Side-chain swaps in a minibinder against endoribonuclease YbeY

The starting design is a helical minibinder of 64 residues, modelled against strands, loops and a helix of its target, the endoribonuclease YbeY from Acidimicrobiales. Every structure and every change in binding described here is a computed prediction, and none has been measured.

Starting binder: MTEEEAREILEIISRMSRRESRRYLKERGLSRYQHILLLFFAARFRTAEAMRRVYARLARILQQ

Target: MDNHELPTVETFDERSEDTTVVELDNLATLMAGVLNREGIASTGEASLTLVDPARIAELKAEHLDGDGSPTDVLSFPIDGIEGDSDETGVILVGDIVVCPSVAENQAGEHAGSTQDELALLVIHGSLHLTGWDHAEPEEQAKMWSREKELMIELHGQPARDPWGFDGNGSGSAPATDDGERS

Folding the sequences together gives this model.
Amino acid sequence: MDNHELPTVETFDERSEDTTVVELDNLATLMAGVLNREGIASTGEASLTLVDPARIAELKAEHLDGDGSPTDVLSFPIDGIEGDSDETGVILVGDIVVCPSVAENQAGEHAGSTQDELALLVIHGSLHLTGWDHAEPEEQAKMWSREKELMIELHGQPARDPWGFDGNGSGSAPATDDGERS
Amino acid sequence: MTEEEAREILEIISRMSRRESRRYLKERGLSRYQHILLLFFAARFRTAEAMRRVYARLARILQQ
């Protein structure tokens, strides 16, 4: 790592059952690149944690008021891009939690391959850490456009179009042209 | 972890730098998940009313 302006991404693999192959160092490099493109420099620190489906479901249910079903990625912003812990201190951007087996199971209907899906989830989570949101349709469209830009620049063209930009404008969720997105 | 324990930890780390908070939480032997959630909530809530609601929610989450 010869770029002194990149944020630091610490990695953790907390899985005990999940056997999905993950190139964790590559995902951390991708995360650092995304955060840097979004304005986070060398004073920024973040983390990327891999978990089993049961654990991410528990975090989703307790943290996000979800129904307890497994999910693919969760983001926990701390300071974001406007945090200022002190004039010379570290900025804790936030933490991303990914479930690789969920990513693997959905990849064929989304980004195409497991590795492309994991990359997409890391980009998605990183944008959330920097303040992007997809609660409203207009915000979602902007966030997805940014995801595509970053995916192509920092990872490569995914095997399948998860956003639906090349089709009828529908994305991430299969099934309908104008259906609800998950 | 009890609501009282979560409140105590949140109050302590809210007075620390982020680097000190990370070290403190590691020294307490907390799980990776407790670490993530405590820092997340410490950063988000500053009013007494908001913090009271967070303490109860954190206690439920951190009992794992």

The binder's helix 3 lies across the middle of the site. Its I36, L37 and F40 cover a hydrophobic patch around target L59 and F76, while its R32 pairs with target D95. To one side, arginines of helix 2 reach target E45 and D79; to the other, helix 4 meets target E62 and D65. Each round edits the best design so far, called the parent sequence.

1. What happens when R19H puts a shorter, mostly uncharged side chain on helix 2? The swap is computed to be neutral, and the parent sequence stays. Arginine forms a salt bridge with target E45 and rests against V90, whereas histidine keeps only the V90 contact. That salt bridge appears to add little here.

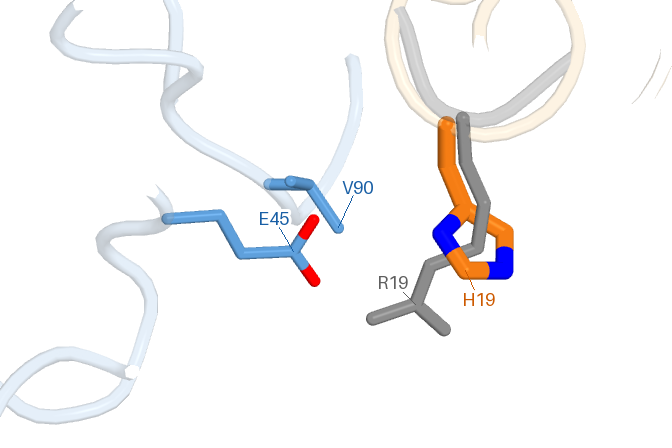
R19H beside target E45 and V90, with the old side chain in gray, the new one in orange and target residues in blue. In every panel, a dashed line is a polar contact in that particular model; the discussion ignores those that don't recur across predictions.

2. How does R32D, a charge reversal on helix 3, fare? It is computed to be strongly unfavorable and is dropped. Besides pairing with target D95, the arginine hydrogen-bonds to S47 and T49 and lies against F12 and E14. With aspartate, the binder has no reliable placement, probably because a short acid cannot span these partners and is repelled by the acidic ones.

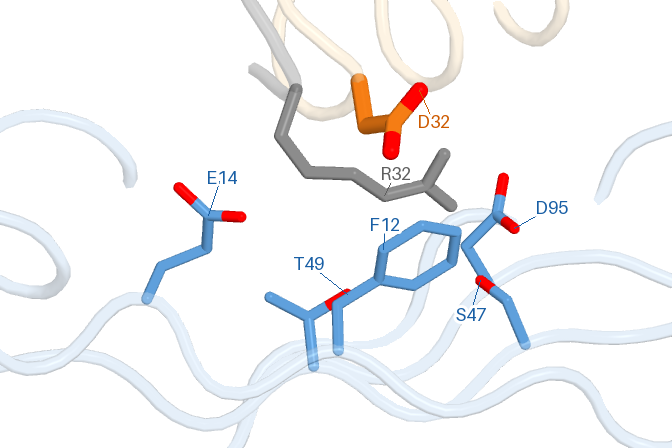
R32D laid onto the earlier design's pose, among target F12, E14, S47, T49 and D95.

3. What about an acid at the binder's C-terminus, through Q64E? The computed result is essentially unchanged, so Q64 stays. Glutamine touches target E58. Glutamate forms a salt bridge with target R55 but also sits near the negative charge of E58, so attraction and repulsion may cancel.

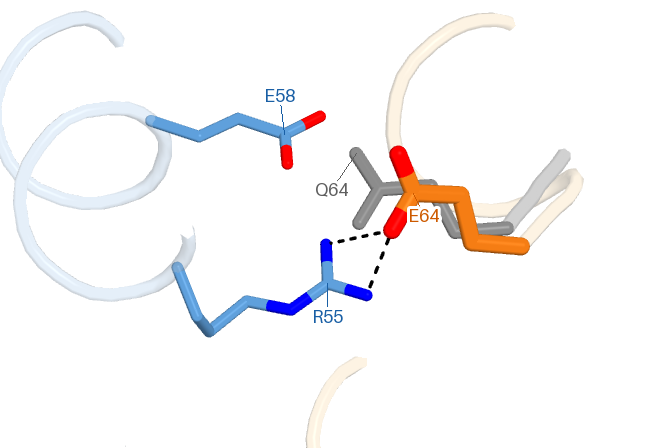
Q64E near target R55 and E58, with the old binder laid onto the new pose.

4. Suppose R19H comes together with F40V on helix 3: what then? The pair is computed to be favorable and becomes the parent sequence. Histidine gives up the salt bridge to target E45, lying against D86 and L92 and hydrogen-bonding to the V90 backbone. Valine keeps phenylalanine's contacts with target H63 and F76 but trades P77 for E62. The whole binder shifts, and its R22 switches from target E45 to D95. Since R19H alone is neutral, the smaller residue at 40 may allow this new seating, either by itself or with the histidine's help.

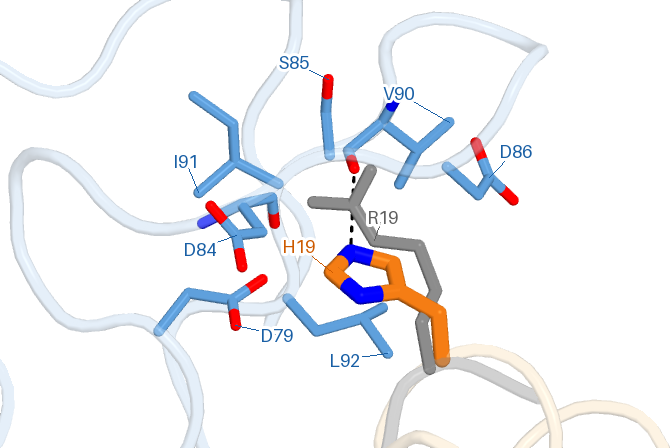
R19H near target D79, D86, V90 and L92, with the old binder laid onto the new pose.

5. What does Y33M do on helix 3? This swap is computed to be highly unfavorable, and tyrosine is retained. Y33 leans on target R55 and L59 while its backbone hydrogen-bonds to E14. The methionine variant cannot be placed with confidence, which suggests that a flexible chain is a poor substitute for a broad, rigid ring against the target's helix.

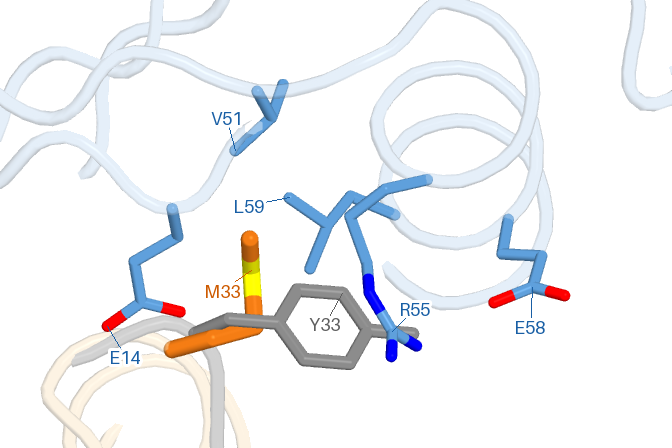
Y33M with target E14, V51, R55, E58 and L59.

6. Does it matter if R57K exchanges one positive residue for another on helix 4? The prediction hardly moves, and the parent sequence keeps R57. Arginine pairs with target E62, while lysine finds no lasting partner. Elsewhere, binder K26 gains a salt bridge to target E10, which may help offset the loss.

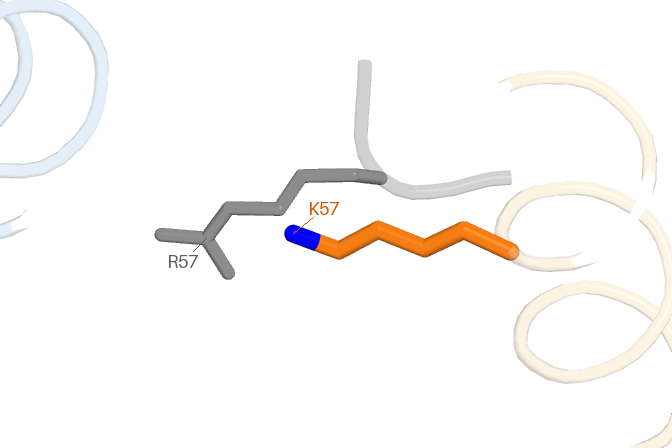
R57K with the old binder laid onto the new pose and no target residue close enough to draw.

7. What follows when F45Y adds a hydroxyl in the loop after helix 3? It is computed to be favorable, and Y45 is carried forward. Phenylalanine has no stable contact with the target, but tyrosine hydrogen-bonds to target E62. The likely benefit is a donor that reaches the carboxylate while the ring is preserved.

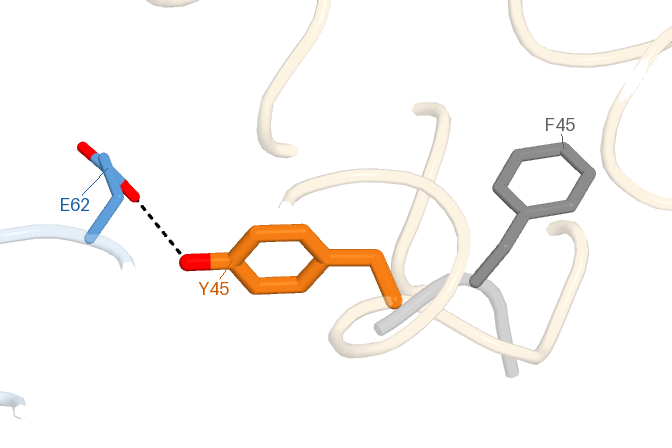
F45Y beside target E62.

8. And H35Q, one polar residue for another on helix 3? Computed to be strongly favorable, it joins the parent sequence. Neither histidine nor glutamine keeps a steady hold on the target. Binder H19 gains contact with target D79, and binder R32 loses contact with target T49, but these small changes do not explain so large an effect.

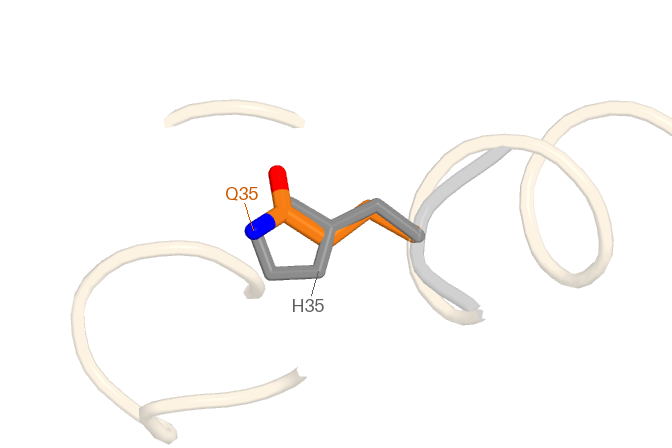
H35Q, with no target residue near enough to be shown.

9. How do R18Y and H19R behave together on helix 2? The combination is computed to be very unfavorable and is discarded. R18 hydrogen-bonds to the backbone of target P77 and I78, whereas tyrosine only rests on I78. At 19, histidine's hydrogen bonds to target D79 and D86 give way to a D79 salt bridge and bonds to the backbone of D84 and V90. The new links apparently fail to repay the lost ones, though neither swap can be blamed alone.

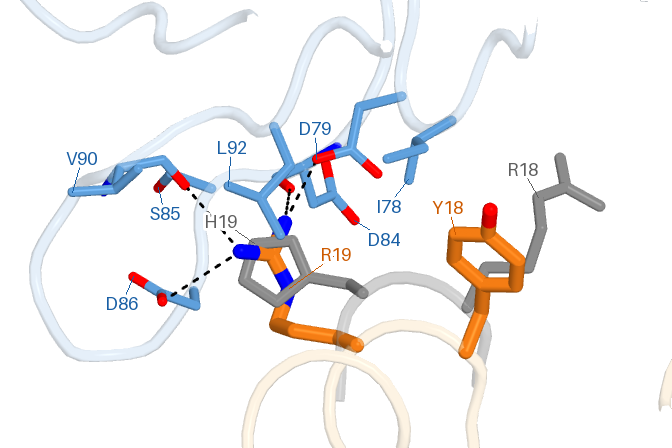
R18Y and H19R among target I78, D79, D84, D86, V90 and L92.

10. What if R22Y and Y33R exchange residue types between helices 2 and 3? Together they are computed to be strongly unfavorable, and neither is kept. R22 pairs with target D95 and lies along I78 and L92; tyrosine holds none of these. At 33, arginine leaves target R55 and L59 for E10, T11 and F12, and the binder sits differently. Even with a new salt bridge to target E10, disturbing both sites seems costly.

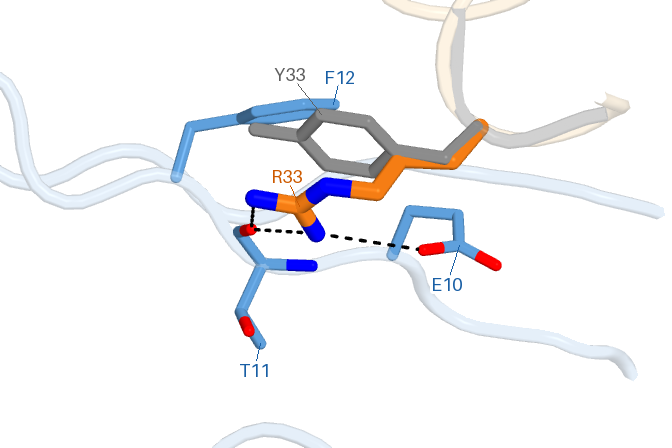
Y33R near target E10, T11 and F12, with the old binder laid onto the new pose.

11. How does a change of ring, H19F, play out? The computed effect is unfavorable, so histidine stays. Phenylalanine still touches target L92, but it has no ring nitrogens to hydrogen-bond with D79 and D86. This acidic target loop appears to suit a compact polar ring.

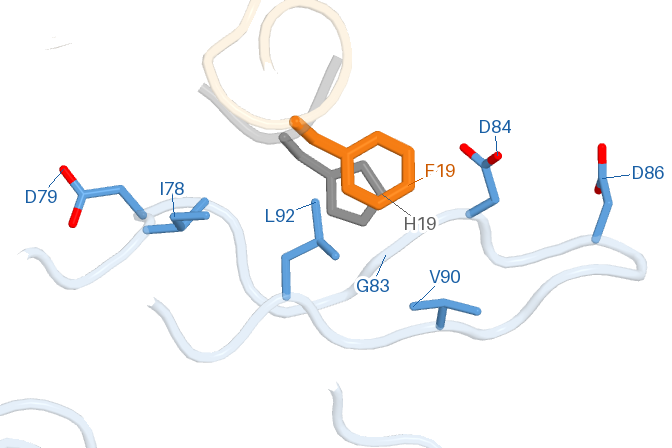
H19F with target residues including D79, D86 and L92.

12. What comes of I36E, in the middle of helix 3? It is computed to be highly unfavorable and is set aside. Isoleucine nestles against target L59, F76 and D95, while the glutamate variant finds no dependable binding position. Burying a negative charge among hydrophobic groups and beside another acid is the probable cost.

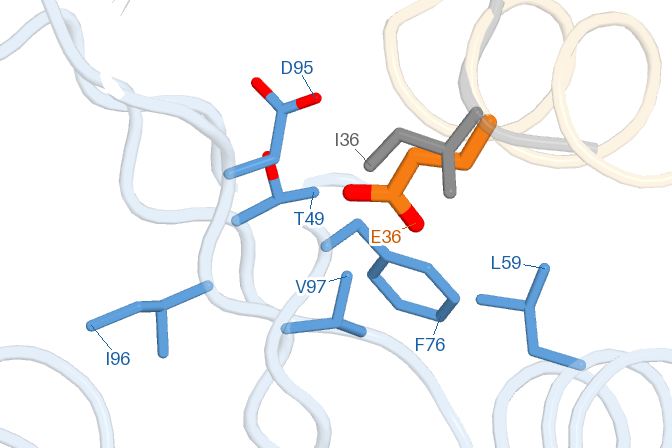
I36E laid onto the earlier design's pose, near target L59, F76, D95 and V97.

13. What about the isomer, I36L? This swap is computed to be unfavorable, and the parent sequence stands. Leucine keeps target F76 and D95 but loses L59, and binder R32 loses its hydrogen bond to target S47. With size and hydrophobicity so alike, the position of the branch seems to matter.

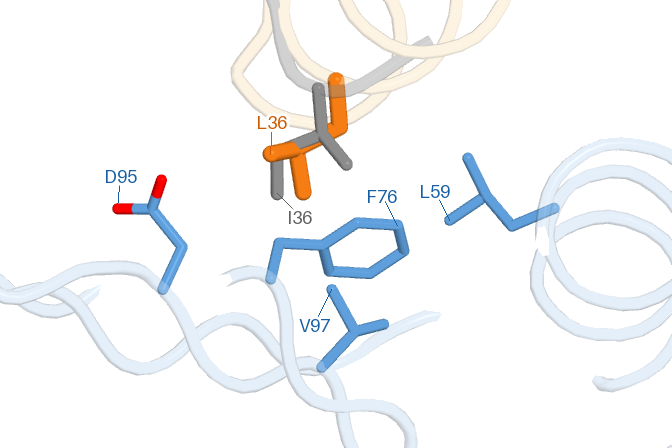
I36L with target L59, F76, D95 and V97.

14. And an aromatic ring in the same place, I36Y? The outcome is computed to be strongly unfavorable, so I36 remains. No trustworthy arrangement of the complex emerges. Tyrosine is presumably too bulky for the space that isoleucine fills between target L59, F76 and D95.

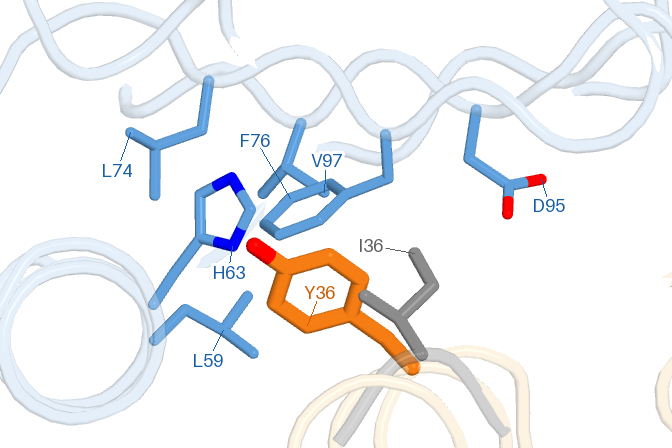
I36Y laid onto the earlier design's pose, among target L59, H63, L74, F76, D95 and V97.

15. What is the effect of R32H on helix 3? It is computed to be unfavorable and is not adopted. Histidine preserves the contacts with target F12 and E14 and hydrogen-bonds to T49 in place of S47, but arginine's salt bridges to E10 and D95 disappear. Linking those two acids probably takes both length and positive charge.

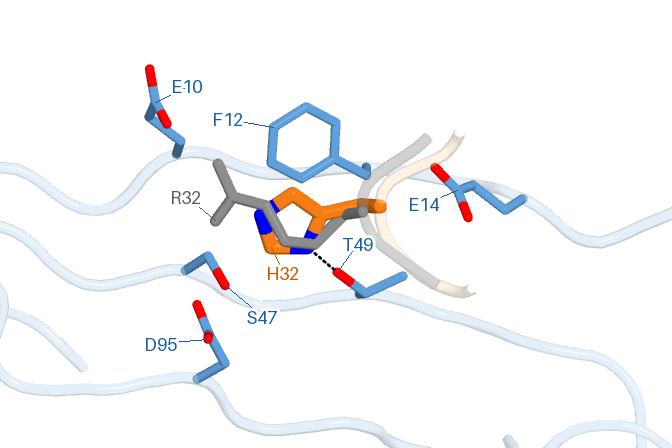
R32H among target E10, F12, E14, S47, T49 and D95.

16. How does F41L fare farther along that helix? The round is computed to be unfavorable, leaving F41 in place. Both side chains lie against target E62, so the contacts offer no clear explanation.

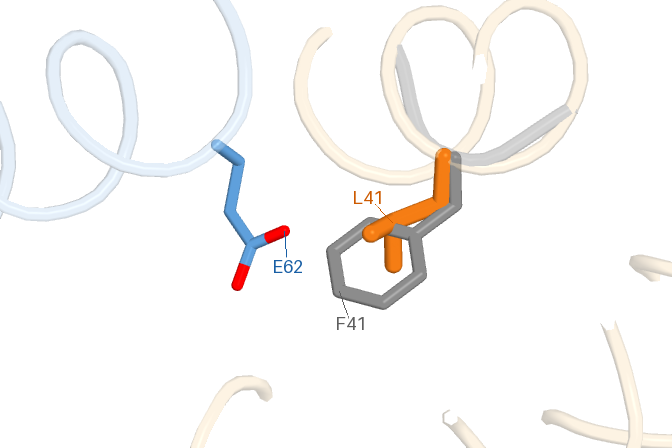
F41L beside target E62.

17. What do Y33F and R44K, both on helix 3, do as a pair? They are computed to be neutral, and the parent sequence is unchanged. Phenylalanine keeps tyrosine's contacts with target E14, R55 and L59, suggesting that the ring matters more than the hydroxyl. Lysine retains arginine's hydrogen bond to the target E62 backbone and moves the salt bridge from D65 to E62.

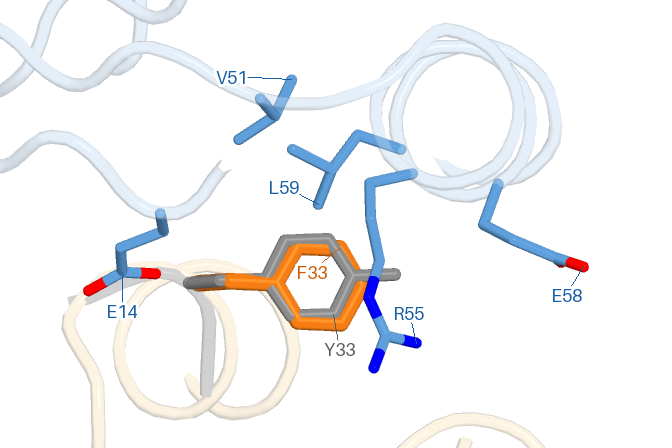
Y33F with target E14, V51, R55, E58 and L59.

18. What happens when H19Y accompanies S31E, in the loop before helix 3? The pair is computed to be very unfavorable and is dropped. Tyrosine rests on target V90 and L92 without histidine's bonds to D79 and D86. Where serine only grazes target E14, glutamate presses a like charge against it. Either change could hurt, and this round cannot separate them.

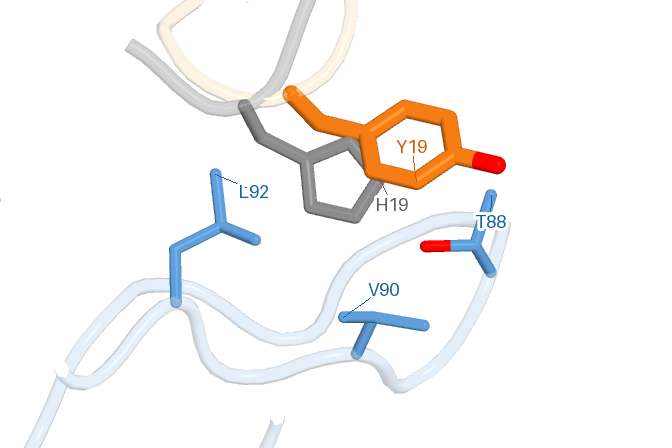
H19Y near target T88, V90 and L92, with the old binder laid onto the new pose.

The best design carries R19H, H35Q, F40V and F45Y, which together are computed to be strongly favorable relative to the start.

Final binder: MTEEEAREILEIISRMSRHESRRYLKERGLSRYQQILLLVFAARYRTAEAMRRVYARLARILQQ

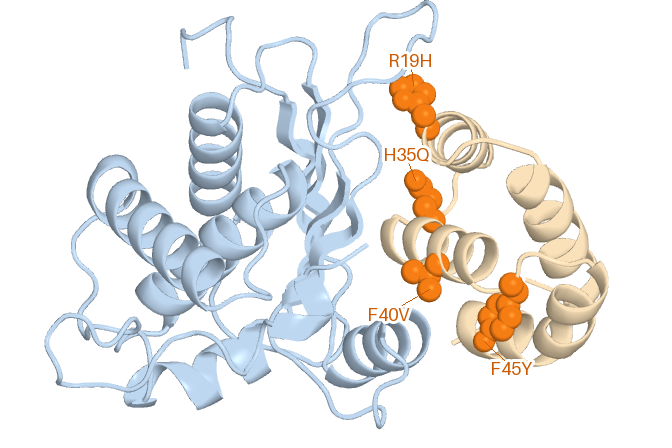
The final complex, with the target in pale blue, the binder in pale orange and the side chains that differ from the start as orange spheres.

So what does this target want from a binder? The predictions favor a closely fitted hydrophobic center on helix 3: isoleucine at 36 against target L59 and F76, an aromatic ring at 33, and valine at 40 when paired with histidine at 19. Around that center they favor positive charges and hydrogen-bond donors facing the target's acids. Binder R32 spans target E10 and D95, binder R22 shares D95, binder H19 meets target D79 and D86, and binder Y45 reaches target E62. Glutamine at 35 and phenylalanine at 41 are also preferred, for reasons the contacts leave open.

Binder positions 44, 57 and 64 tolerate the swaps tried. The predictions argue against acids at 32 or 36, extra bulk or different branching at 36, losing the ring at 33, and large hydrophobic rings at 19.